Designing a minibinder against threonylcarbamoyl-AMP synthase

The binder covers a patch of loops and neighbouring helices on threonylcarbamoyl-AMP synthase from Cellvibrionales, where aromatic side chains lie beside charged ones.

Target sequence: MFYQKYNPSIAINVSIMRQGGVVAYPTEAVWGFGCDPYNNKAVKKIFALKQRDPGKGLILVAATMKQLSPYLTKINSQQRDQLEKTWPGPVTWLVPNNGSIPSWISGDFSSVALRVSAHPYVHDLCKAFGGPIVSTSANPQGKPAPRYRWQVCRYFNQSVYLDNIATGCVGNRQQPSEIRDLISGEIIR

Starting binder, 64 residues: MSDEELIKAAQELLKQMMPNAKVRKKYAKGIPNFIEGNAELFEEKLGPEGAKKLYEAMKKKKNQ

Computed backbone of the complex, before any changes:
Amino acid sequence: MFYQKYNPSIAINVSIMRQGGVVAYPTEAVWGFGCDPYNNKAVKKIFALKQRDPGKGLILVAATMKQLSPYLTKINSQQRDQLEKTWPGPVTWLVPNNGSIPSWISGDFSSVALRVSAHPYVHDLCKAFGGPIVSTSANPQGKPAPRYRWQVCRYFNQSVYLDNIATGCVGNRQQPSEIRDLISGEIIR
Amino acid sequence: MSDEELIKAAQELLKQMMPNAKVRKKYAKGIPNFIEGNAELFEEKLGPEGAKKLYEAMKKKKNQ
Repeated sequence: MFYQKYNPSIAINVSIMRQGGVVAYPTEAVWGFGCDPYNNKAVKKIFALKQRDPGKGLILVAATMKQLSPYLTKINSQQRDQLEKTWPGPVTWLVPNNGSIPSWISGDFSSVALRVSAHPYVHDLCKAFGGPIVSTSANPQGKPAPRYRWQVCRYFNQSVYLDNIATGCVGNRQQPSEIRDLISGEIIR
Repeated sequence: MSDEELIKAAQELLKQMMPNAKVRKKYAKGIPNFIEGNAELFEEKLGPEGAKKLYEAMKKKKNQ
């Protein structure tokens, strides 16, 4: 299958993230911020944009479960089956931290929030980036998560921390992903 | 610290942050950006002058 080199928005945003920049991109329900999860400065820019407590952590989103395999080394076959049955899809799983996730991603939690997205833009972006990226709604604290690109522009048009806003539209989902705990099976949100 | 010692310390931080070898290989080609993006961590381990020296050494190597 020919991939993405015919989509300049993907290539531009991949380049920005590899250089420590922050991009906004459409997801299933809302626009989100993304960056390289292993770039501490980039993650700090996202927390500043959102006015978010770093202790609350962030989600990693990927194009495929294989991209998340480094973080899935301590789960059993039943847990793996649960992930495979829900992914790609709108379910974020809280997975025990196997030591591979930076502390600025997991925050104050012993688990990390992971998702394999079915949204075409997210899939293409993560595939071209070559790994998972940060995902969090693209709004400052106290403001609604944006469903339209122009709302992201309105929120952040004066910010020096947001380097690009992708083209495109969110999916048809009205609510953010469901969050489930992989160990207990409990639905958190 | 010698350049060799600085590079070895950078590789140790990469290994600590990225225990999976395939993940590390992806970032090894962009190590000046990794150093810059994690400057506070490198400065904590190497001191500010050590981190600056490592960044410049890796930047020169990449441009060759």

On the target, Y38, P70 and W104 offer nonpolar surface, while D36, K41 and K44 supply charges. Nothing here is measured in a laboratory: every structure is modelled, and every effect is judged by computation. Each round mutates the template, meaning the best design so far.

1. What happens with M to V at position 18 and A to S at position 39? Prediction: the modelled interaction gets much stronger. In the binder's loop, V18 rests against target Y38 as methionine did. On helix 3, S39 turns a glancing contact with target K41 into a hydrogen bond, and binder E36 gains a salt bridge to that lysine. These polar contacts may explain the gain, though neither mutation is tested alone. Both enter the template.

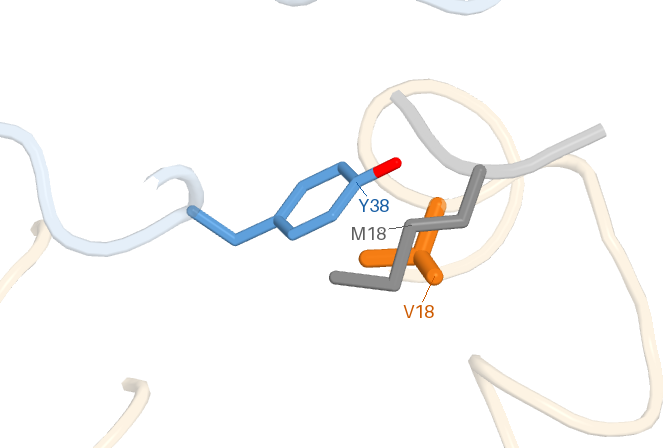
M to V at position 18 beside target Y38, with the old side chain gray, the new one orange and the target blue. The close-ups each come from a single predicted structure, whose polar contacts are dashed; the discussion ignores those that don't recur across predictions.

2. How does helix 3 take N to Q at position 38 and L to M at position 41? Prediction: binding is much weaker, and the template stays. Binder N38 hydrogen-bonds to the backbone of target Y38 and N40, while L41 leans on target W104. The variant cannot be placed reliably, so we can only suspect that the longer amide misses its partners.

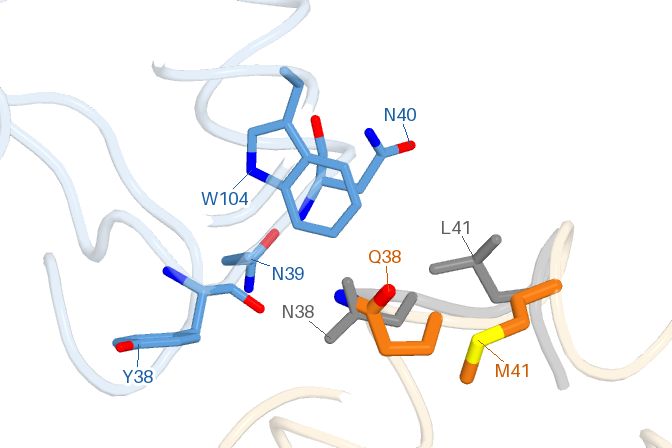
N to Q at position 38 and L to M at position 41, overlaid near target Y38, N40 and W104.

3. What about V to M at position 18 with N to Y at position 20? Prediction: the pair greatly impairs binding and is dropped. In the template, these loop residues meet target Y38 and P70 respectively; their new contacts are uncertain. Methionine was accommodated at the start, which casts suspicion on the bulky tyrosine.

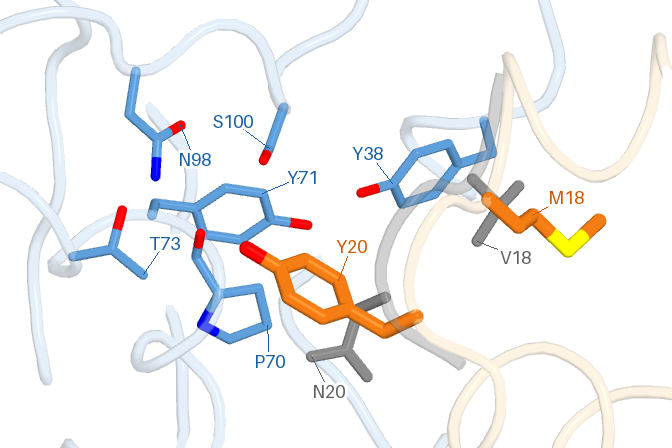
V to M at position 18 and N to Y at position 20, overlaid near target Y38 and P70.

4. Suppose we combine N to I at position 20 with K to Y at position 26? Prediction: the variant binds far more weakly and is set aside. Binder N20 had touched target P70, and K26, on helix 2, had hydrogen-bonded to the backbone of target F129. No dependable arrangement emerges, and either mutation could be responsible.

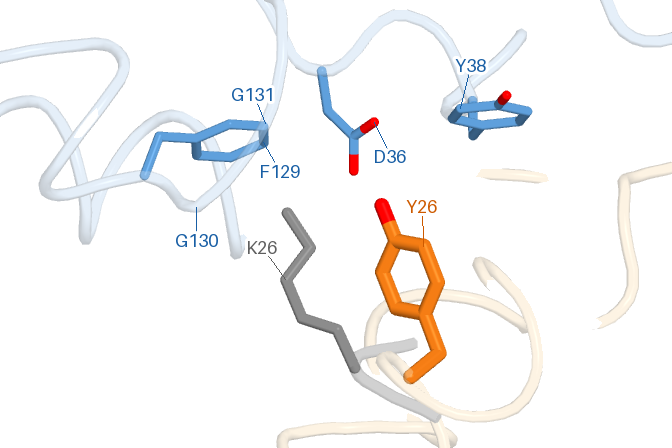
K to Y at position 26, superimposed near target F129 and G130.

5. What follows from M to L at position 17 and Y to E at position 27? Prediction: the interaction weakens sharply, so the template stands. M17, on helix 1, only grazes the target, but Y27, on helix 2, hydrogen-bonds to target D36 and lies against D36 and Y38. The variant's placement is unclear; plausibly, glutamate loses the ring's packing and repels the aspartate.

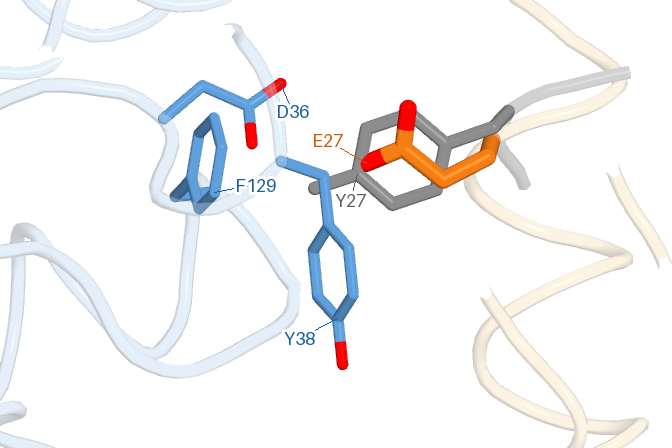
Y to E at position 27, overlaid near target D36 and Y38.

6. And G to A at position 37 with N to H at position 38? Prediction: binding suffers heavily, and neither is kept. Binder G37 forms backbone-to-backbone hydrogen bonds with target N40 and K41, next to those made by binder N38. Such a close approach may leave no room for larger side chains, although there is no trustworthy model of the variant to check.

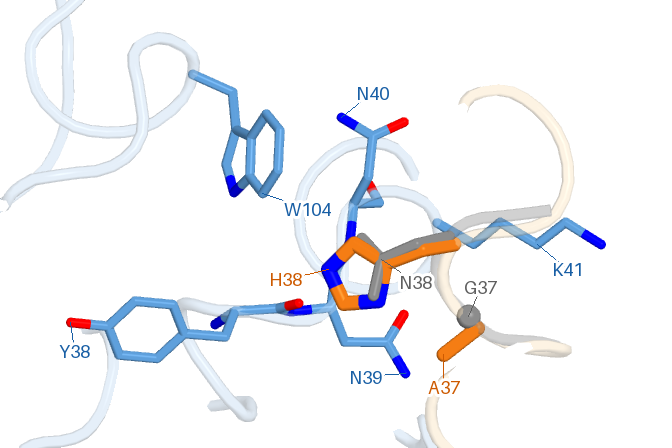
G to A at position 37 and N to H at position 38, superimposed near target Y38, N40 and K41.

7. Where do K to M at position 26 and F to R at position 34 lead? Prediction: to weaker binding, leaving the template unchanged. M26 trades the hydrogen bond to target F129 for packing against Q67, P70, Y71 and P132. On helix 3, where F34 only brushed target Y38, R34 packs against it and forms a salt bridge with target D36. However, binder Y27 loses its bond to D36, and binder P19 and N20 leave target S100 and P70. These losses apparently outweigh the new contacts.

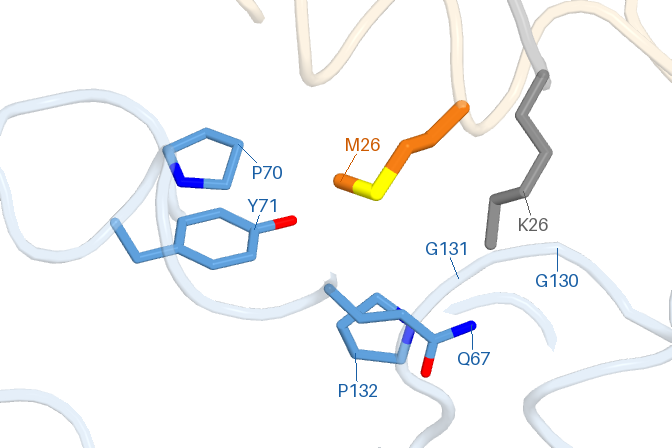
K to M at position 26 near target Q67, P70, Y71 and P132, with the old binder laid onto the new pose.

8. How do K to V at position 26 and Y to F at position 27 fare? Prediction: they impair binding and are not retained. F27 still lies against target D36 and Y38 but lacks the hydroxyl that bonded to D36. The short V26 loses the bond to target F129 and finds no lasting contact. Either loss could matter.

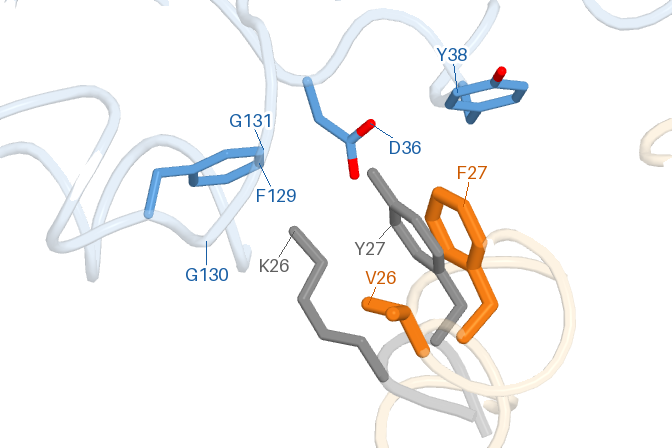
K to V at position 26 and Y to F at position 27, with target D36, Y38 and F129.

9. What does K to F at position 26 do alone? Prediction: the design binds more tightly and becomes the template. The hydrogen bond to target F129 gives way to packing against target G130. Glycine leaves its backbone exposed, which may suit a flat ring. The similar tyrosine in round 4 may have been undone by its hydroxyl or by the accompanying mutation.

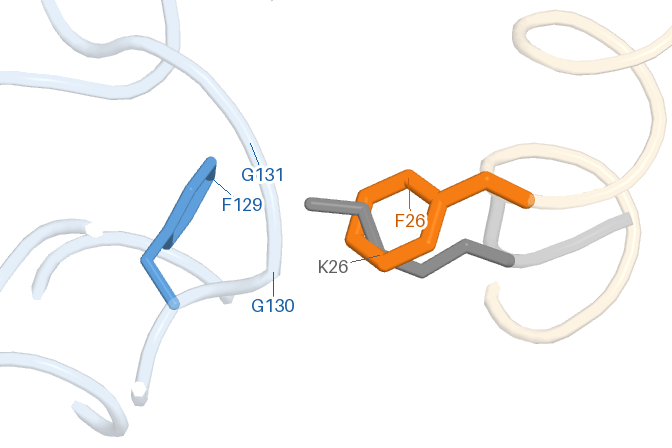
K to F at position 26 beside target F129, G130 and G131.

10. What of V to N at position 18? Prediction: the modelled interaction gets far weaker, so valine stays. V18 sits against target Y38, whereas the asparagine variant has no convincing placement. Since both valine and methionine can pack here, this position seems to need a nonpolar side chain.

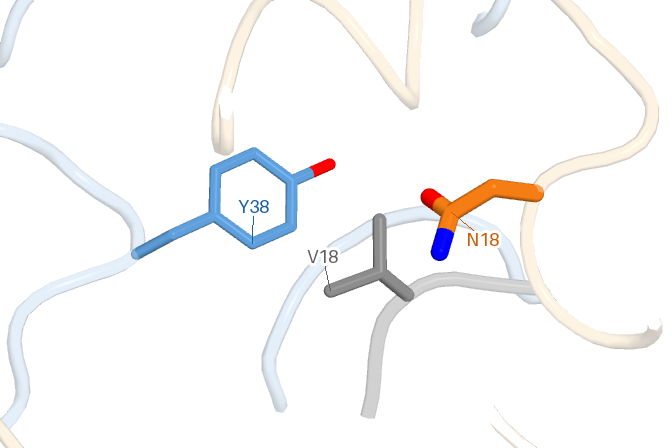
V to N at position 18, overlaid beside target Y38.

11. What would you expect from E to L at position 36 and A to I at position 57? Prediction: binding improves, and both join the template. Binder E36, on helix 3, had a backbone hydrogen bond to target K41, which L36 scarcely reaches. Position 57, on helix 4, makes no consistent target contact before or after. The contacts do not explain this gain.

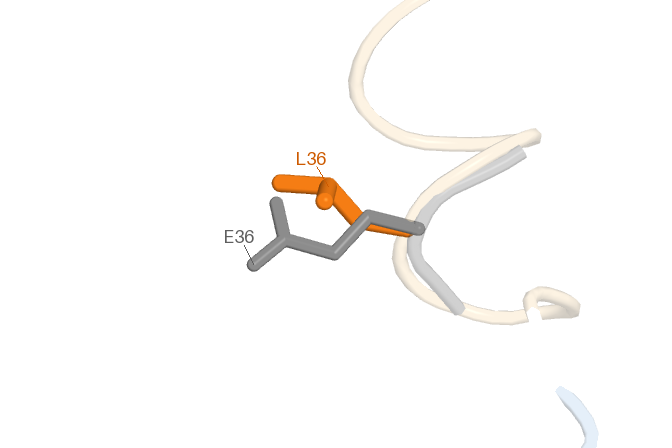
E to L at position 36, with no target residue near enough to draw.

12. Now, N to S at position 20 with Y to D at position 27? Prediction: the variant binds much more weakly and is discarded. Binder N20 had met target P70, and Y27 target D36 and Y38; the new geometry is unresolved. As in round 5, an acid facing D36 is a plausible cause, though serine may contribute.

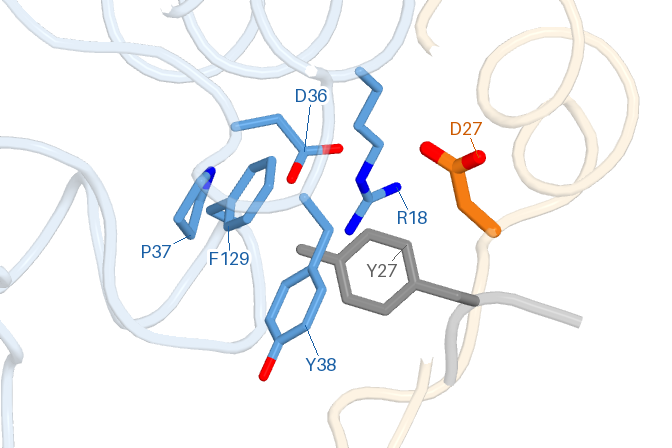
Y to D at position 27, superimposed near target D36 and Y38.

13. What comes of N to Y at position 38 and S to Q at position 39? Prediction: binding is severely impaired, and the template holds. The original small residues hydrogen-bond to the target's backbone and to its K41, respectively. Larger ones may crowd this spot, but the modelled complex is too uncertain to tell.

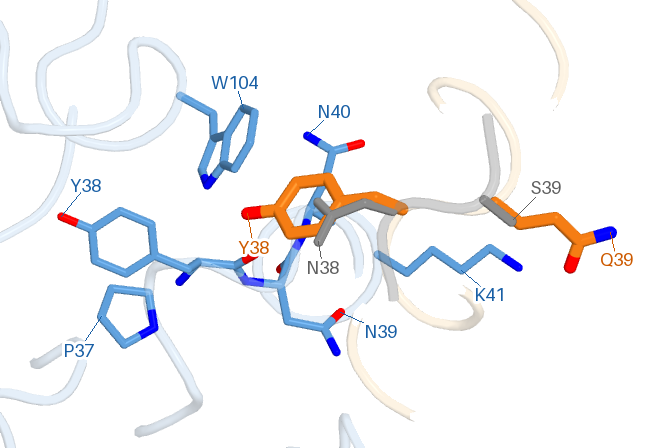
N to Y at position 38 and S to Q at position 39, overlaid near target Y38, N40 and K41.

14. How about Y to R at position 27 with E to Y at position 40? Prediction: the interaction is much weaker, and neither carries forward. Arginine might in principle pair with target D36, yet no reliable complex appears. The mutations remove both the ring against target Y38 and helix 3's salt bridge to target K44, so their effects cannot be separated.

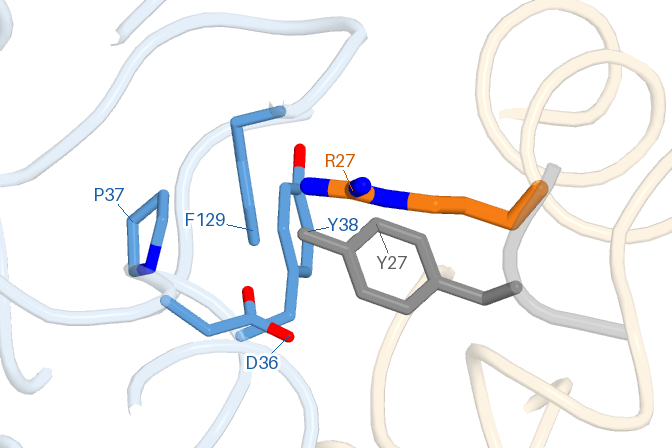
Y to R at position 27 with target D36, P37 and Y38.

15. What if we make N to D at position 38 and E to F at position 40? Prediction: binding weakens greatly, and the template remains. Aspartate cannot donate hydrogen bonds to the target's backbone as asparagine's amide can, and phenylalanine cannot form a salt bridge with target K44. With the variant's position in doubt, both explanations are inferences.

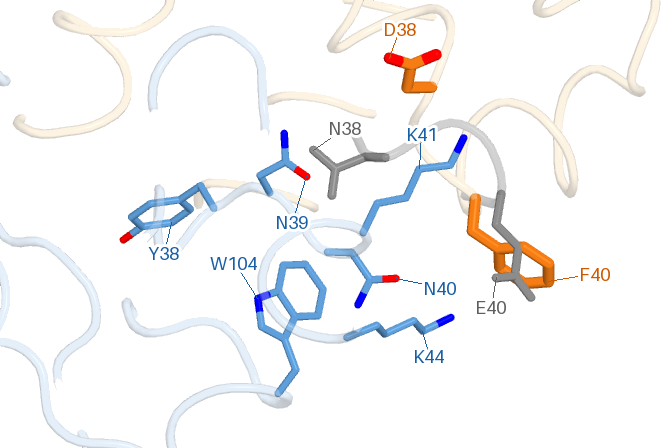
N to D at position 38 and E to F at position 40, superimposed near target Y38, N40 and K44.

The best design is the template from round 11, carrying V18, F26, L36, S39 and I57. It is predicted to bind far more tightly than the start, and its interface is modelled with confidence.

Final binder: MSDEELIKAAQELLKQMVPNAKVRKFYAKGIPNFILGNSELFEEKLGPEGAKKLYEIMKKKKNQ

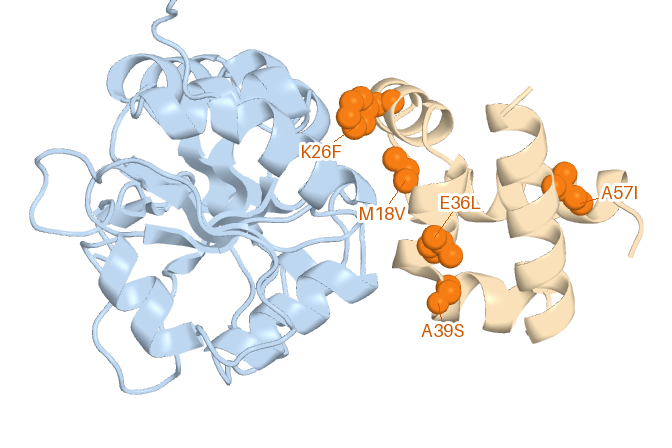
The whole final complex, with the target pale blue, the binder pale orange and side chains that differ from the start as orange spheres.

So what does this target want? The predictions favor nonpolar packing around its Y38, supplied by binder V18, V23 and Y27, with the hydroxyl of Y27 bonding to target D36. They favor phenylalanine at position 26, against target F129 and G130, and the best design keeps P19 and N20 against target S100 and P70.

Along helix 3, they favor small residues at close range: G37 and N38 bonding to the target's backbone, and S39 to its K41. Beside them, acidic E40 pairs with target K44 and nonpolar L41 covers target W104.

The clearest thing to avoid is polar asparagine at position 18. The predictions also disfavor charge at 27, replacing N20 or N38, and aromatic rings at 40, although those lessons come only from paired mutations.